The binder covers a largely nonpolar surface of the bacterial putative monooxygenase YcnE, where helices rich in leucine and alanine lie beside a strand.

Target sequence: MLMLMGYIHIDPPDIDAFVRDVQAISLSTKAEEGCLFYGITLDDRPTGRFLVAERWRDEAALTAHLARAETLAFLKTWGDRMKGDLQTYAVMEERPGFD

The starting design, a minibinder of 94 residues, meets this surface with its first two helices: PSKKEEVFEEFVEMVDANFKFLLKLFLSSGLDGEAQREFHKTLAPLLAEELIKVMKREGVELSKEEQEEAKRELRKVLERKKNEVVRKLEEAAQ

Co-folded model of the target and the binder:
Amino acid sequence: MLMLMGYIHIDPPDIDAFVRDVQAISLSTKAEEGCLFYGITLDDRPTGRFLVAERWRDEAALTAHLARAETLAFLKTWGDRMKGDLQTYAVMEERPGFD
Amino acid sequence: PSKKEEVFEEFVEMVDANFKFLLKLFLSSGLDGEAQREFHKTLAPLLAEELIKVMKREGVELSKEEQEEAKRELRKVLERKKNEVVRKLEEAAQ
Repeated sequence: MLMLMGYIHIDPPDIDAFVRDVQAISLSTKAEEGCLFYGITLDDRPTGRFLVAERWRDEAALTAHLARAETLAFLKTWGDRMKGDLQTYAVMEERPGFD
Repeated sequence: PSKKEEVFEEFVEMVDANFKFLLKLFLSSGLDGEAQREFHKTLAPLLAEELIKVMKREGVELSKEEQEEAKRELRKVLERKKNEVVRKLEEAAQ
């Protein structure tokens, strides 16, 4: 299992447009084979900070997501406008949480 | 330019924009040049198939031969972008 996590910043005047585009791509992304969790959420509006958390079944699932035209279009609009760092983690074991 | 050429160029622009994002992701994750090459080798055939889906969606019908030529052309573009990313990763590791 792969996990992507971190913070990104969007210029504050662009926040509302970014949120709309995130809402659109999140619906299609959650339906993708191998998408286990997908969240891009406004954390602090004055700074334009968003929390990013994604879980993918394996590297092949994430790679397929990155190749989709919808993902390509989103990152064409926003890729250079997201400032910050995302880290990728290989998760070797997943255990039950709360039910 | 033909519709085929327009769709191809627009797809390449999307890939190029994504290439910058992927570079940032790999640099922040500490991946070396060999790991980056392996990732792009996996990504390239998926992008080639996505190009064909996009062509169909845009109303550009391609013969089997035209599909393979378009995929081959895209692979040339991807190879150039891969080499740029590997160079930057190796510079950052020094």

All structures and changes in binding described here are computed, not measured experimentally. Each candidate carries substitutions in the working design, meaning the best binder so far, and the residues named as contact partners belong to the target.

The first candidate changes lysine 24 to isoleucine and leucine 46 to methionine. Lys24, in the first helix, grazes Gly79, while Leu46, in the second, rests on Thr63 and Ala64. The pair is expected to hurt binding severely. Ile24 makes no lasting contact, and Met46 keeps both partners and adds Ala60, so the contacts hardly explain the loss.

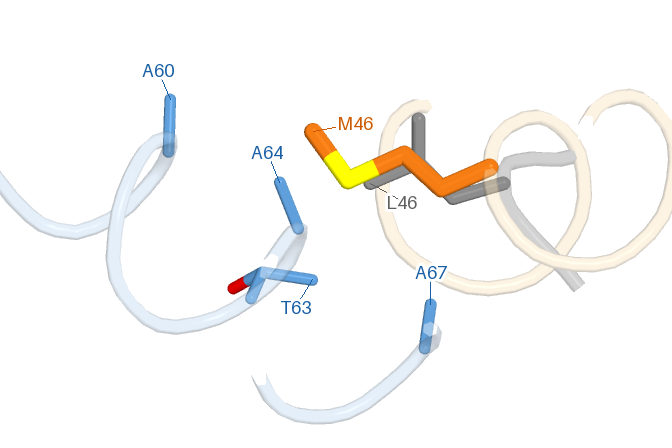
Leucine 46 to methionine, with the old side chain gray, the new one orange, and target Ala60, Thr63, Ala64 and Ala67 blue. In every panel, a dashed line is a polar contact in that particular model; the text follows the consensus of the predictions, so the two can differ.

Next, methionine 14 to tyrosine accompanies glutamate 50 to aspartate. Met14, in the first helix, covers Leu72, Ala73 and Lys76. Glu50, in the second, lies against Arg68 and Ala69 and hydrogen-bonds to the Ala69 backbone, close to the like charge of Glu70. These substitutions are expected to hurt greatly. The binder cannot be placed reliably, perhaps because tyrosine is too bulky or aspartate too short.

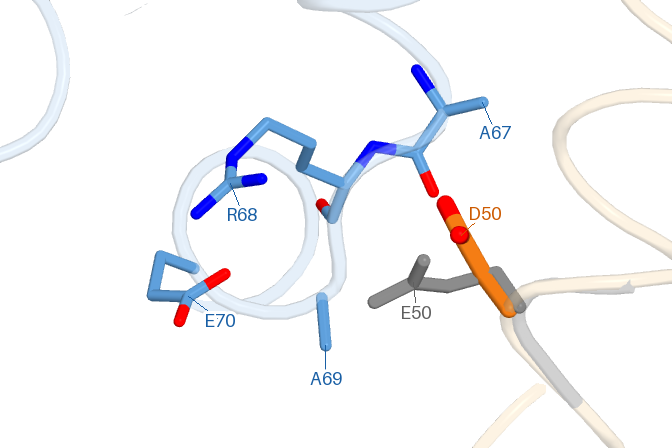
Glutamate 50 to aspartate, overlaid on the earlier pose beside target Ala67 to Glu70.

Valine 15 to methionine alters a residue that skims Leu72, and glutamate 50 to arginine reverses the charge facing Arg68. Together they are expected to hurt badly. No dependable binding mode emerges, and repulsion between the arginines is one possible cause.

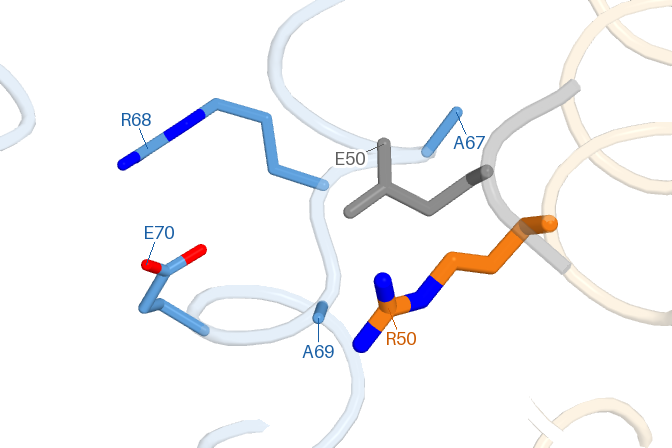
Glutamate 50 to arginine beside target Ala67 to Glu70.

Another candidate combines phenylalanine 21 to arginine, where the ring contacts Leu75 and Met82, with glutamate 50 to asparagine, opposite Ala69. Predicted binding is about unchanged, and the starting design is retained. Arg21 lies along Leu75 and Gly79, hydrogen-bonds to the Leu75 backbone and forms a salt bridge with Asp80, while Asn50 bonds to the Ala67 backbone. These polar links may compensate for those lost.

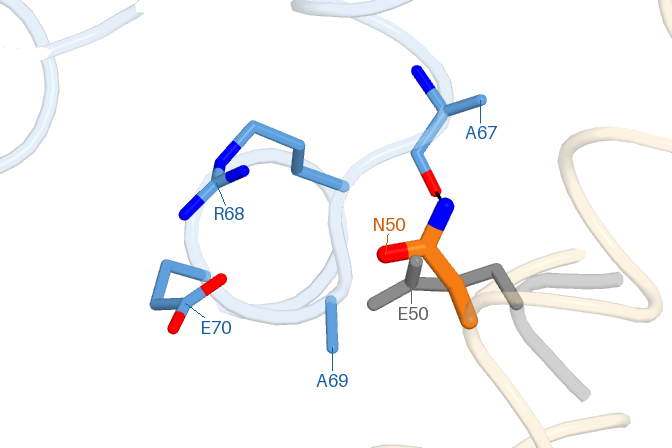
Glutamate 50 to asparagine beside target Ala67 to Glu70.

Glutamate 13 to tryptophan and methionine 14 to tryptophan replace a salt bridge to Lys76 and the packing around Leu72 and Ala73. This is expected to hurt considerably. The binder's position becomes uncertain, plausibly because two large rings fit poorly against the target helix.

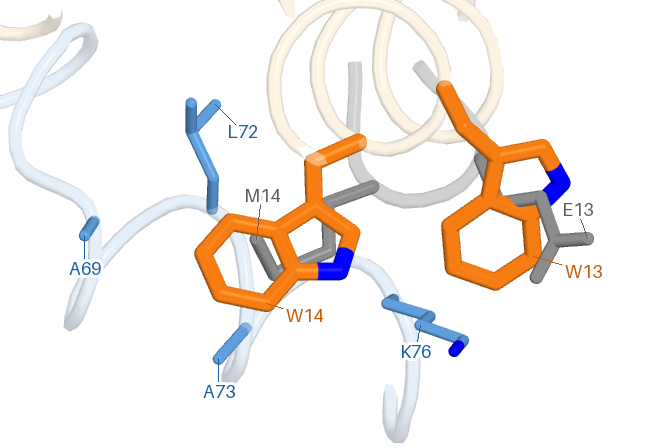
Glutamate 13 and methionine 14 to tryptophan, near target Ala69, Leu72, Ala73 and Lys76.

Lysine 20 to tyrosine changes a first-helix residue with no regular partner. It is expected to make little difference and is not kept. The tyrosine likewise stays clear of the target.

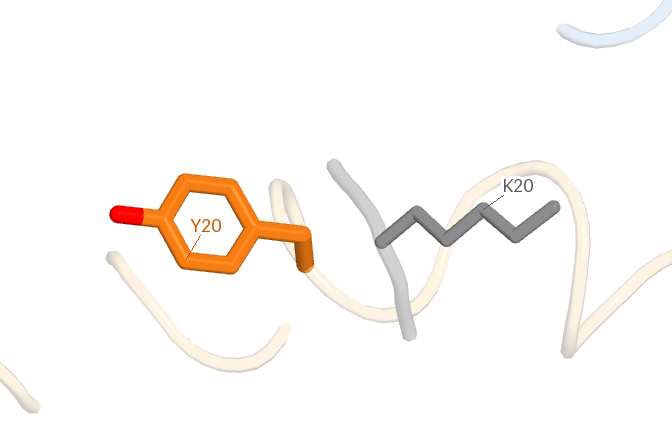
Lysine 20 to tyrosine, superposed, with no target residue close enough to draw.

In the second helix, leucine 43 to methionine, over Thr63 and Ala67, is paired with glutamate 50 to tryptophan, over Arg68 and Ala69. The combination is expected to hurt sharply. Without a trustworthy model of the complex, crowding by tryptophan is only a conjecture.

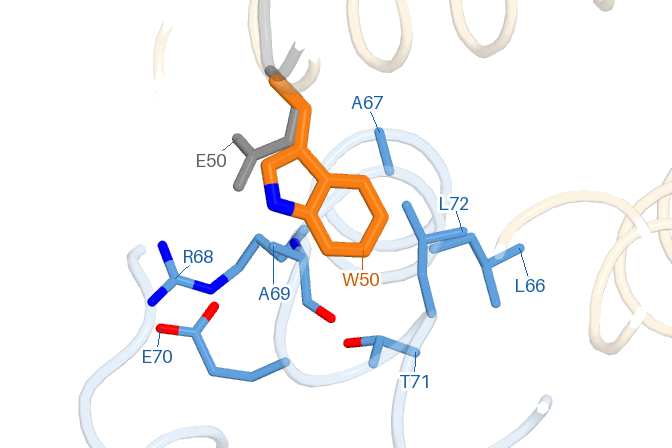
Glutamate 50 to tryptophan, overlaid on the earlier pose beside target Leu66 to Leu72.

Glutamate 13 to isoleucine and glutamate 50 to proline remove the side chains bonded to Lys76 and Ala69. Doing so is expected to hurt greatly. The interface is unresolved; besides forfeiting those bonds, the binder may suffer a proline distortion in its second helix.

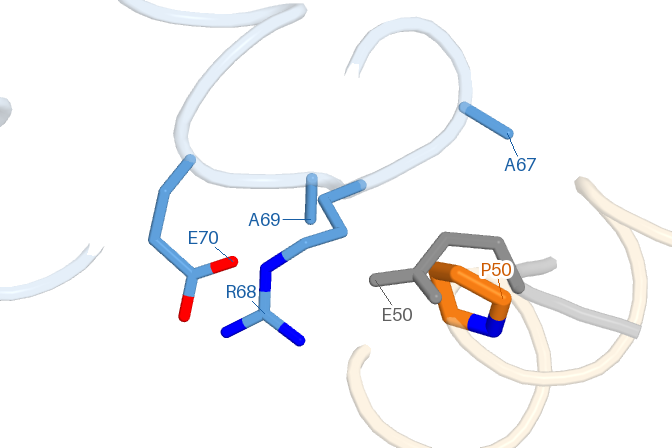
Glutamate 50 to proline, overlaid on the earlier pose beside target Ala67 to Glu70.

Phenylalanine 21 to histidine, at the contact with Leu75 and Met82, comes with glutamate 50 to leucine, at Ala69. They are expected to hurt severely, and no reliable arrangement is found. Histidine may be too polar for its patch, and a leucine side chain cannot hydrogen-bond.

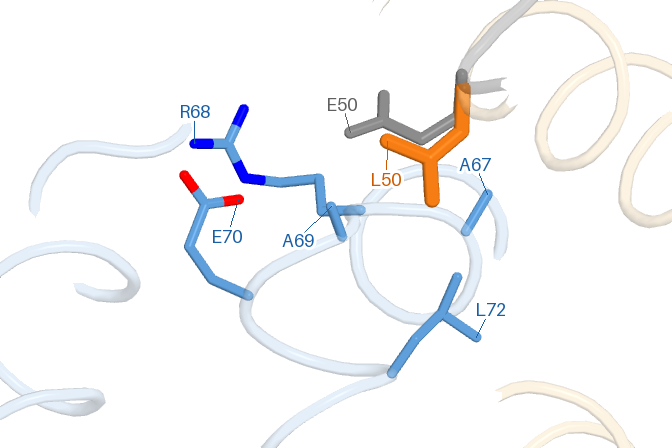
Glutamate 50 to leucine, overlaid on the earlier pose near target Arg68, Ala69 and Leu72.

Glutamate 50 to valine alters only the contact with Arg68 and Ala69. By itself it is expected to hurt badly, leaving the binder's placement in doubt. Losing glutamate's reach and backbone bond apparently outweighs any relief from repulsion by Glu70, though valine's poor fit in helices may also matter.

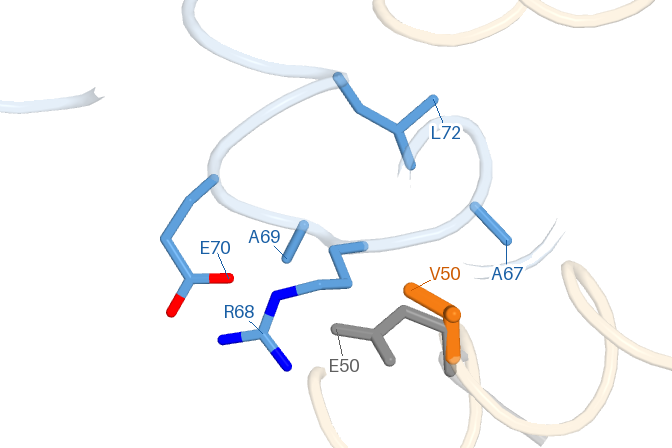
Glutamate 50 to valine, overlaid on the earlier pose near target Arg68, Ala69 and Glu70.

Glutamate 50 to valine then recurs with asparagine 18 to isoleucine. Asn18 touches Leu72 and Leu75 and hydrogen-bonds to the Leu72 backbone. The pair is expected to hurt greatly. No credible complex results, and since valine alone could account for that, isoleucine's effect is unknown.

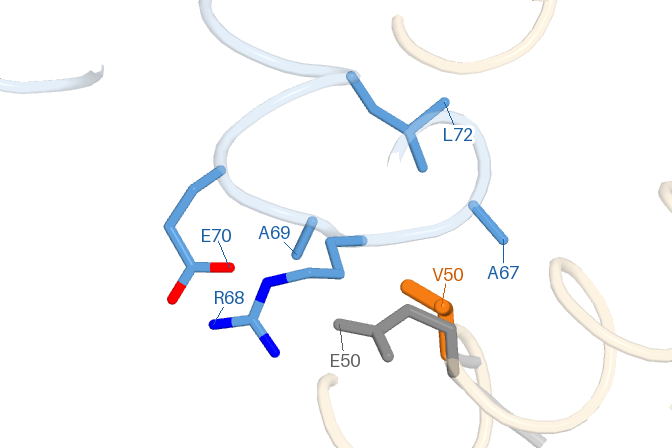
Glutamate 50 to valine, overlaid on the earlier pose near target Ala67 to Glu70 and Leu72.

Leucine 46 to tyrosine enlarges the side chain on Thr63 and Ala64. It is expected to help, and this candidate becomes the working design. Tyr46 keeps the same partners, while the binder's Phe21 gains Gly79. The ring may cover these small residues more fully or shift the binder slightly.

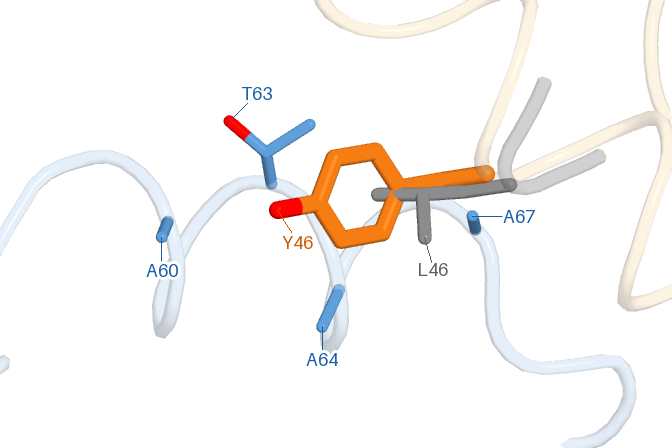
Leucine 46 to tyrosine beside target Ala60, Thr63, Ala64 and Ala67.

On this background, threonine 42 to arginine, at the Thr63 contact, joins glutamate 50 to valine, where glutamate now spans Ala67 to Ala69. The result is expected to hurt severely. The binder again lacks a dependable position, probably owing to valine.

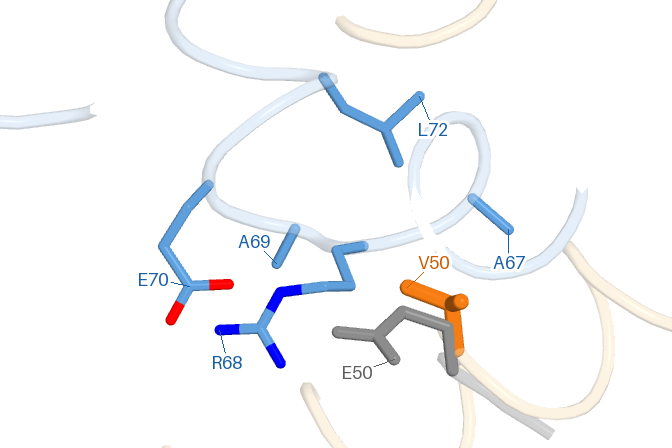
Glutamate 50 to valine, overlaid on the earlier pose near target Ala67, Arg68 and Ala69.

Lysine 20 to histidine affects a residue without a partner, and leucine 25 to tryptophan one that rests on Leu86 in the target strand. Jointly they are expected to hurt considerably. His20 remains unengaged and Trp25 meets Leu62 instead. The binder's Ser28 loses its bond to the Leu86 backbone, and Glu13 and Met14 lose Lys76, suggesting that the large ring displaces the first helix.

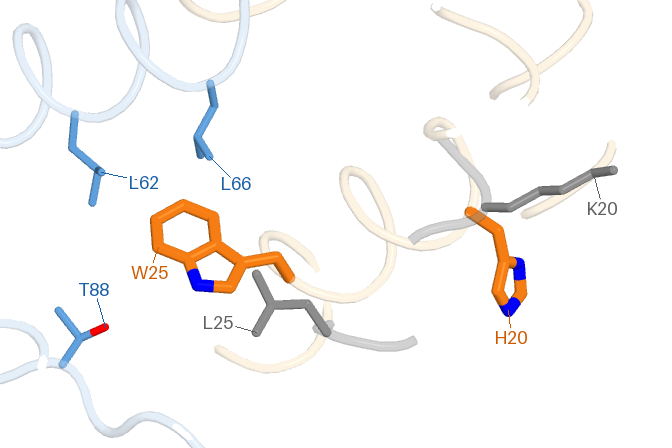
Leucine 25 to tryptophan and lysine 20 to histidine, superposed, with target Leu62, Leu66 and Thr88.

Asparagine 18 to leucine replaces the polar group against Leu72 and Leu75, while histidine 40 to tyrosine changes a residue with no persistent contact. These substitutions are expected to help, and both enter the working design. Leu18 gives up the backbone bond but touches Leu66, Leu72 and Leu75; Tyr40 finds no partner. The binder's Phe21 trades Gly79 for Leu86, Leu25 adds Gln87 and Thr88, and Leu43 loses Leu66. Completing a leucine cluster is the likelier explanation, although neither substitution is tested alone.

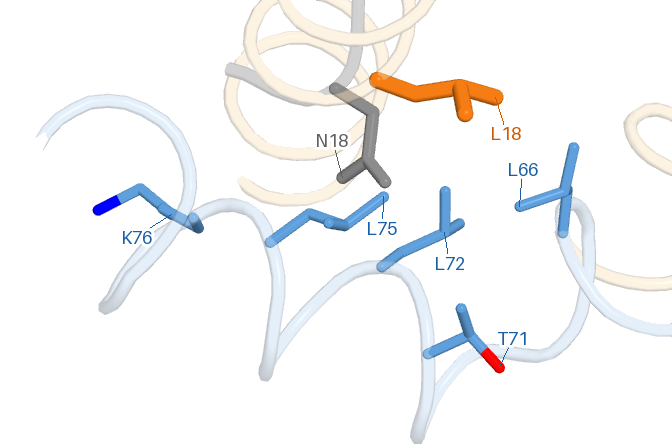
Asparagine 18 to leucine among target Leu66, Leu72 and Leu75.

Glutamine 36 to phenylalanine, at a position lacking stable contacts, is combined with tyrosine 46 to leucine, a reversion over Thr63 and Ala64. This is expected to help, and both are carried forward. Phe36 does not engage the target, Leu46 keeps the same partners, and the binder's Ala17 gains Leu75. The contacts offer no clear explanation.

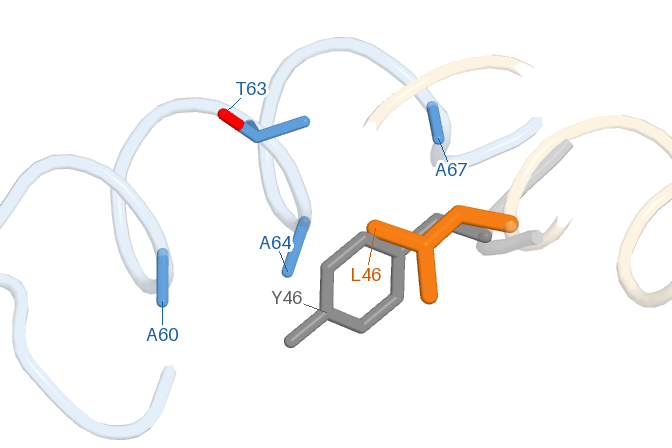
Tyrosine 46 to leucine beside target Ala60, Thr63, Ala64 and Ala67.

Threonine 42 to arginine, over Thr63, now appears alone. No appreciable change is expected, so the working design stands. Arg42 keeps Thr63 and reaches Ala60, suggesting room for a longer side chain but little to gain.

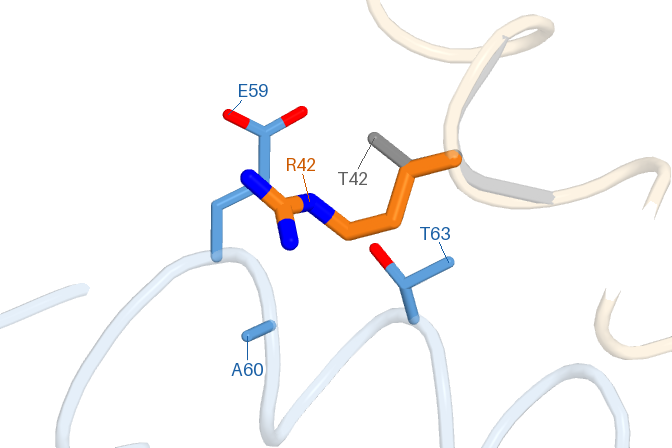
Threonine 42 to arginine beside target Glu59, Ala60 and Thr63.

Leucine 46 to proline and arginine 57 to glutamate alter the packing on Thr63 and Ala64 and a salt bridge to Glu70. They are expected neither to help nor to hurt, and are not kept. Pro46 touches Ala67 and Glu57 has no partner. The binder's Thr42 gains a hydrogen bond to Glu59 and Phe39 reaches Leu62, which may offset the losses.

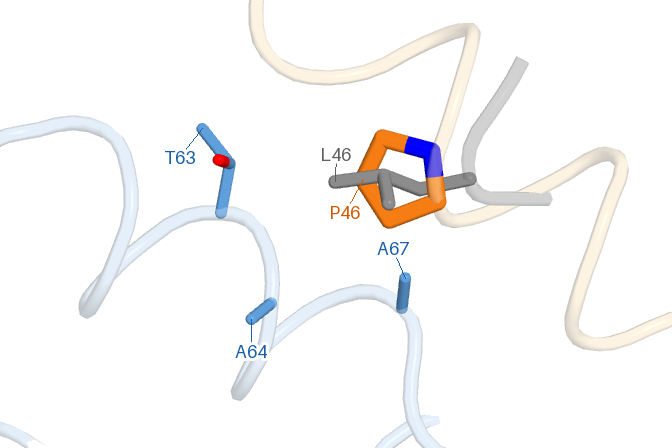
Leucine 46 to proline beside target Thr63, Ala64 and Ala67.

Phenylalanine 11 to tyrosine changes a ring on Leu72, and phenylalanine 39 to valine one on Glu59, Thr63 and Leu66. Predicted binding stays about level, and neither is adopted. Tyr11 retains Leu72, whereas Val39 only brushes Glu59 and Thr63, so that ring may be dispensable.

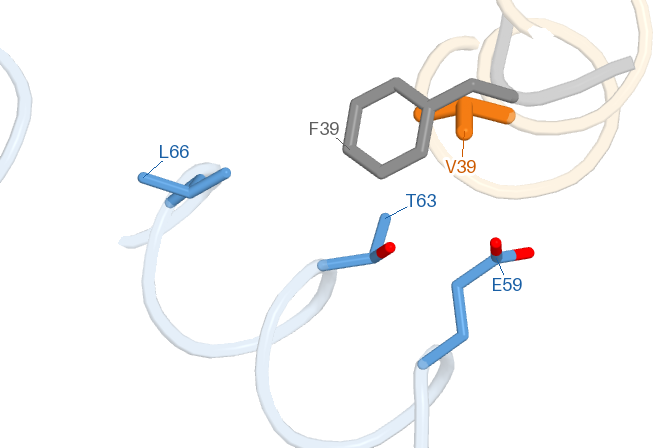
Phenylalanine 39 to valine beside target Glu59, Thr63 and Leu66.

The best design overall carries asparagine 18 to leucine, glutamine 36 to phenylalanine and histidine 40 to tyrosine. Its interface is modelled with confidence, and it is predicted to bind far better than the starting design.

Final sequence: PSKKEEVFEEFVEMVDALFKFLLKLFLSSGLDGEAFREFYKTLAPLLAEELIKVMKREGVELSKEEQEEAKRELRKVLERKKNEVVRKLEEAAQ

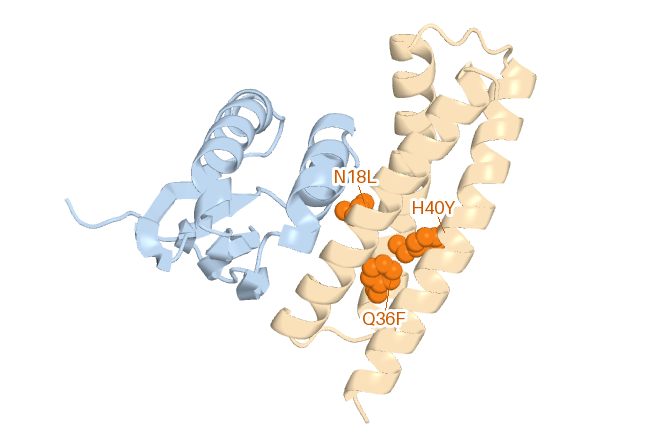
The final complex, with the target pale blue, the binder pale orange and the side chains that differ from the start as orange spheres.

The predictions favor a nonpolar face on the binder's first helix, with Phe11, Met14, Leu18 and Phe21 covering target Leu66, Leu72, Leu75 and Met82, and Leu25 lying on the strand around Leu86. Polar links border this core, from binder Glu13 to target Lys76 and from binder Ser28 to the Leu86 backbone. On the second helix, position 50 appears to need a side chain that hydrogen-bonds to the target backbone near Arg68, as glutamate does and as asparagine does in the company of Arg21. Positions 39, 42 and 46, over target Thr63, accept more varied side chains, depending on context. The predictions argue most directly against valine at position 50 and, on the weaker evidence of paired substitutions, against other nonpolar residues there and large aromatic rings at positions 14 and 25.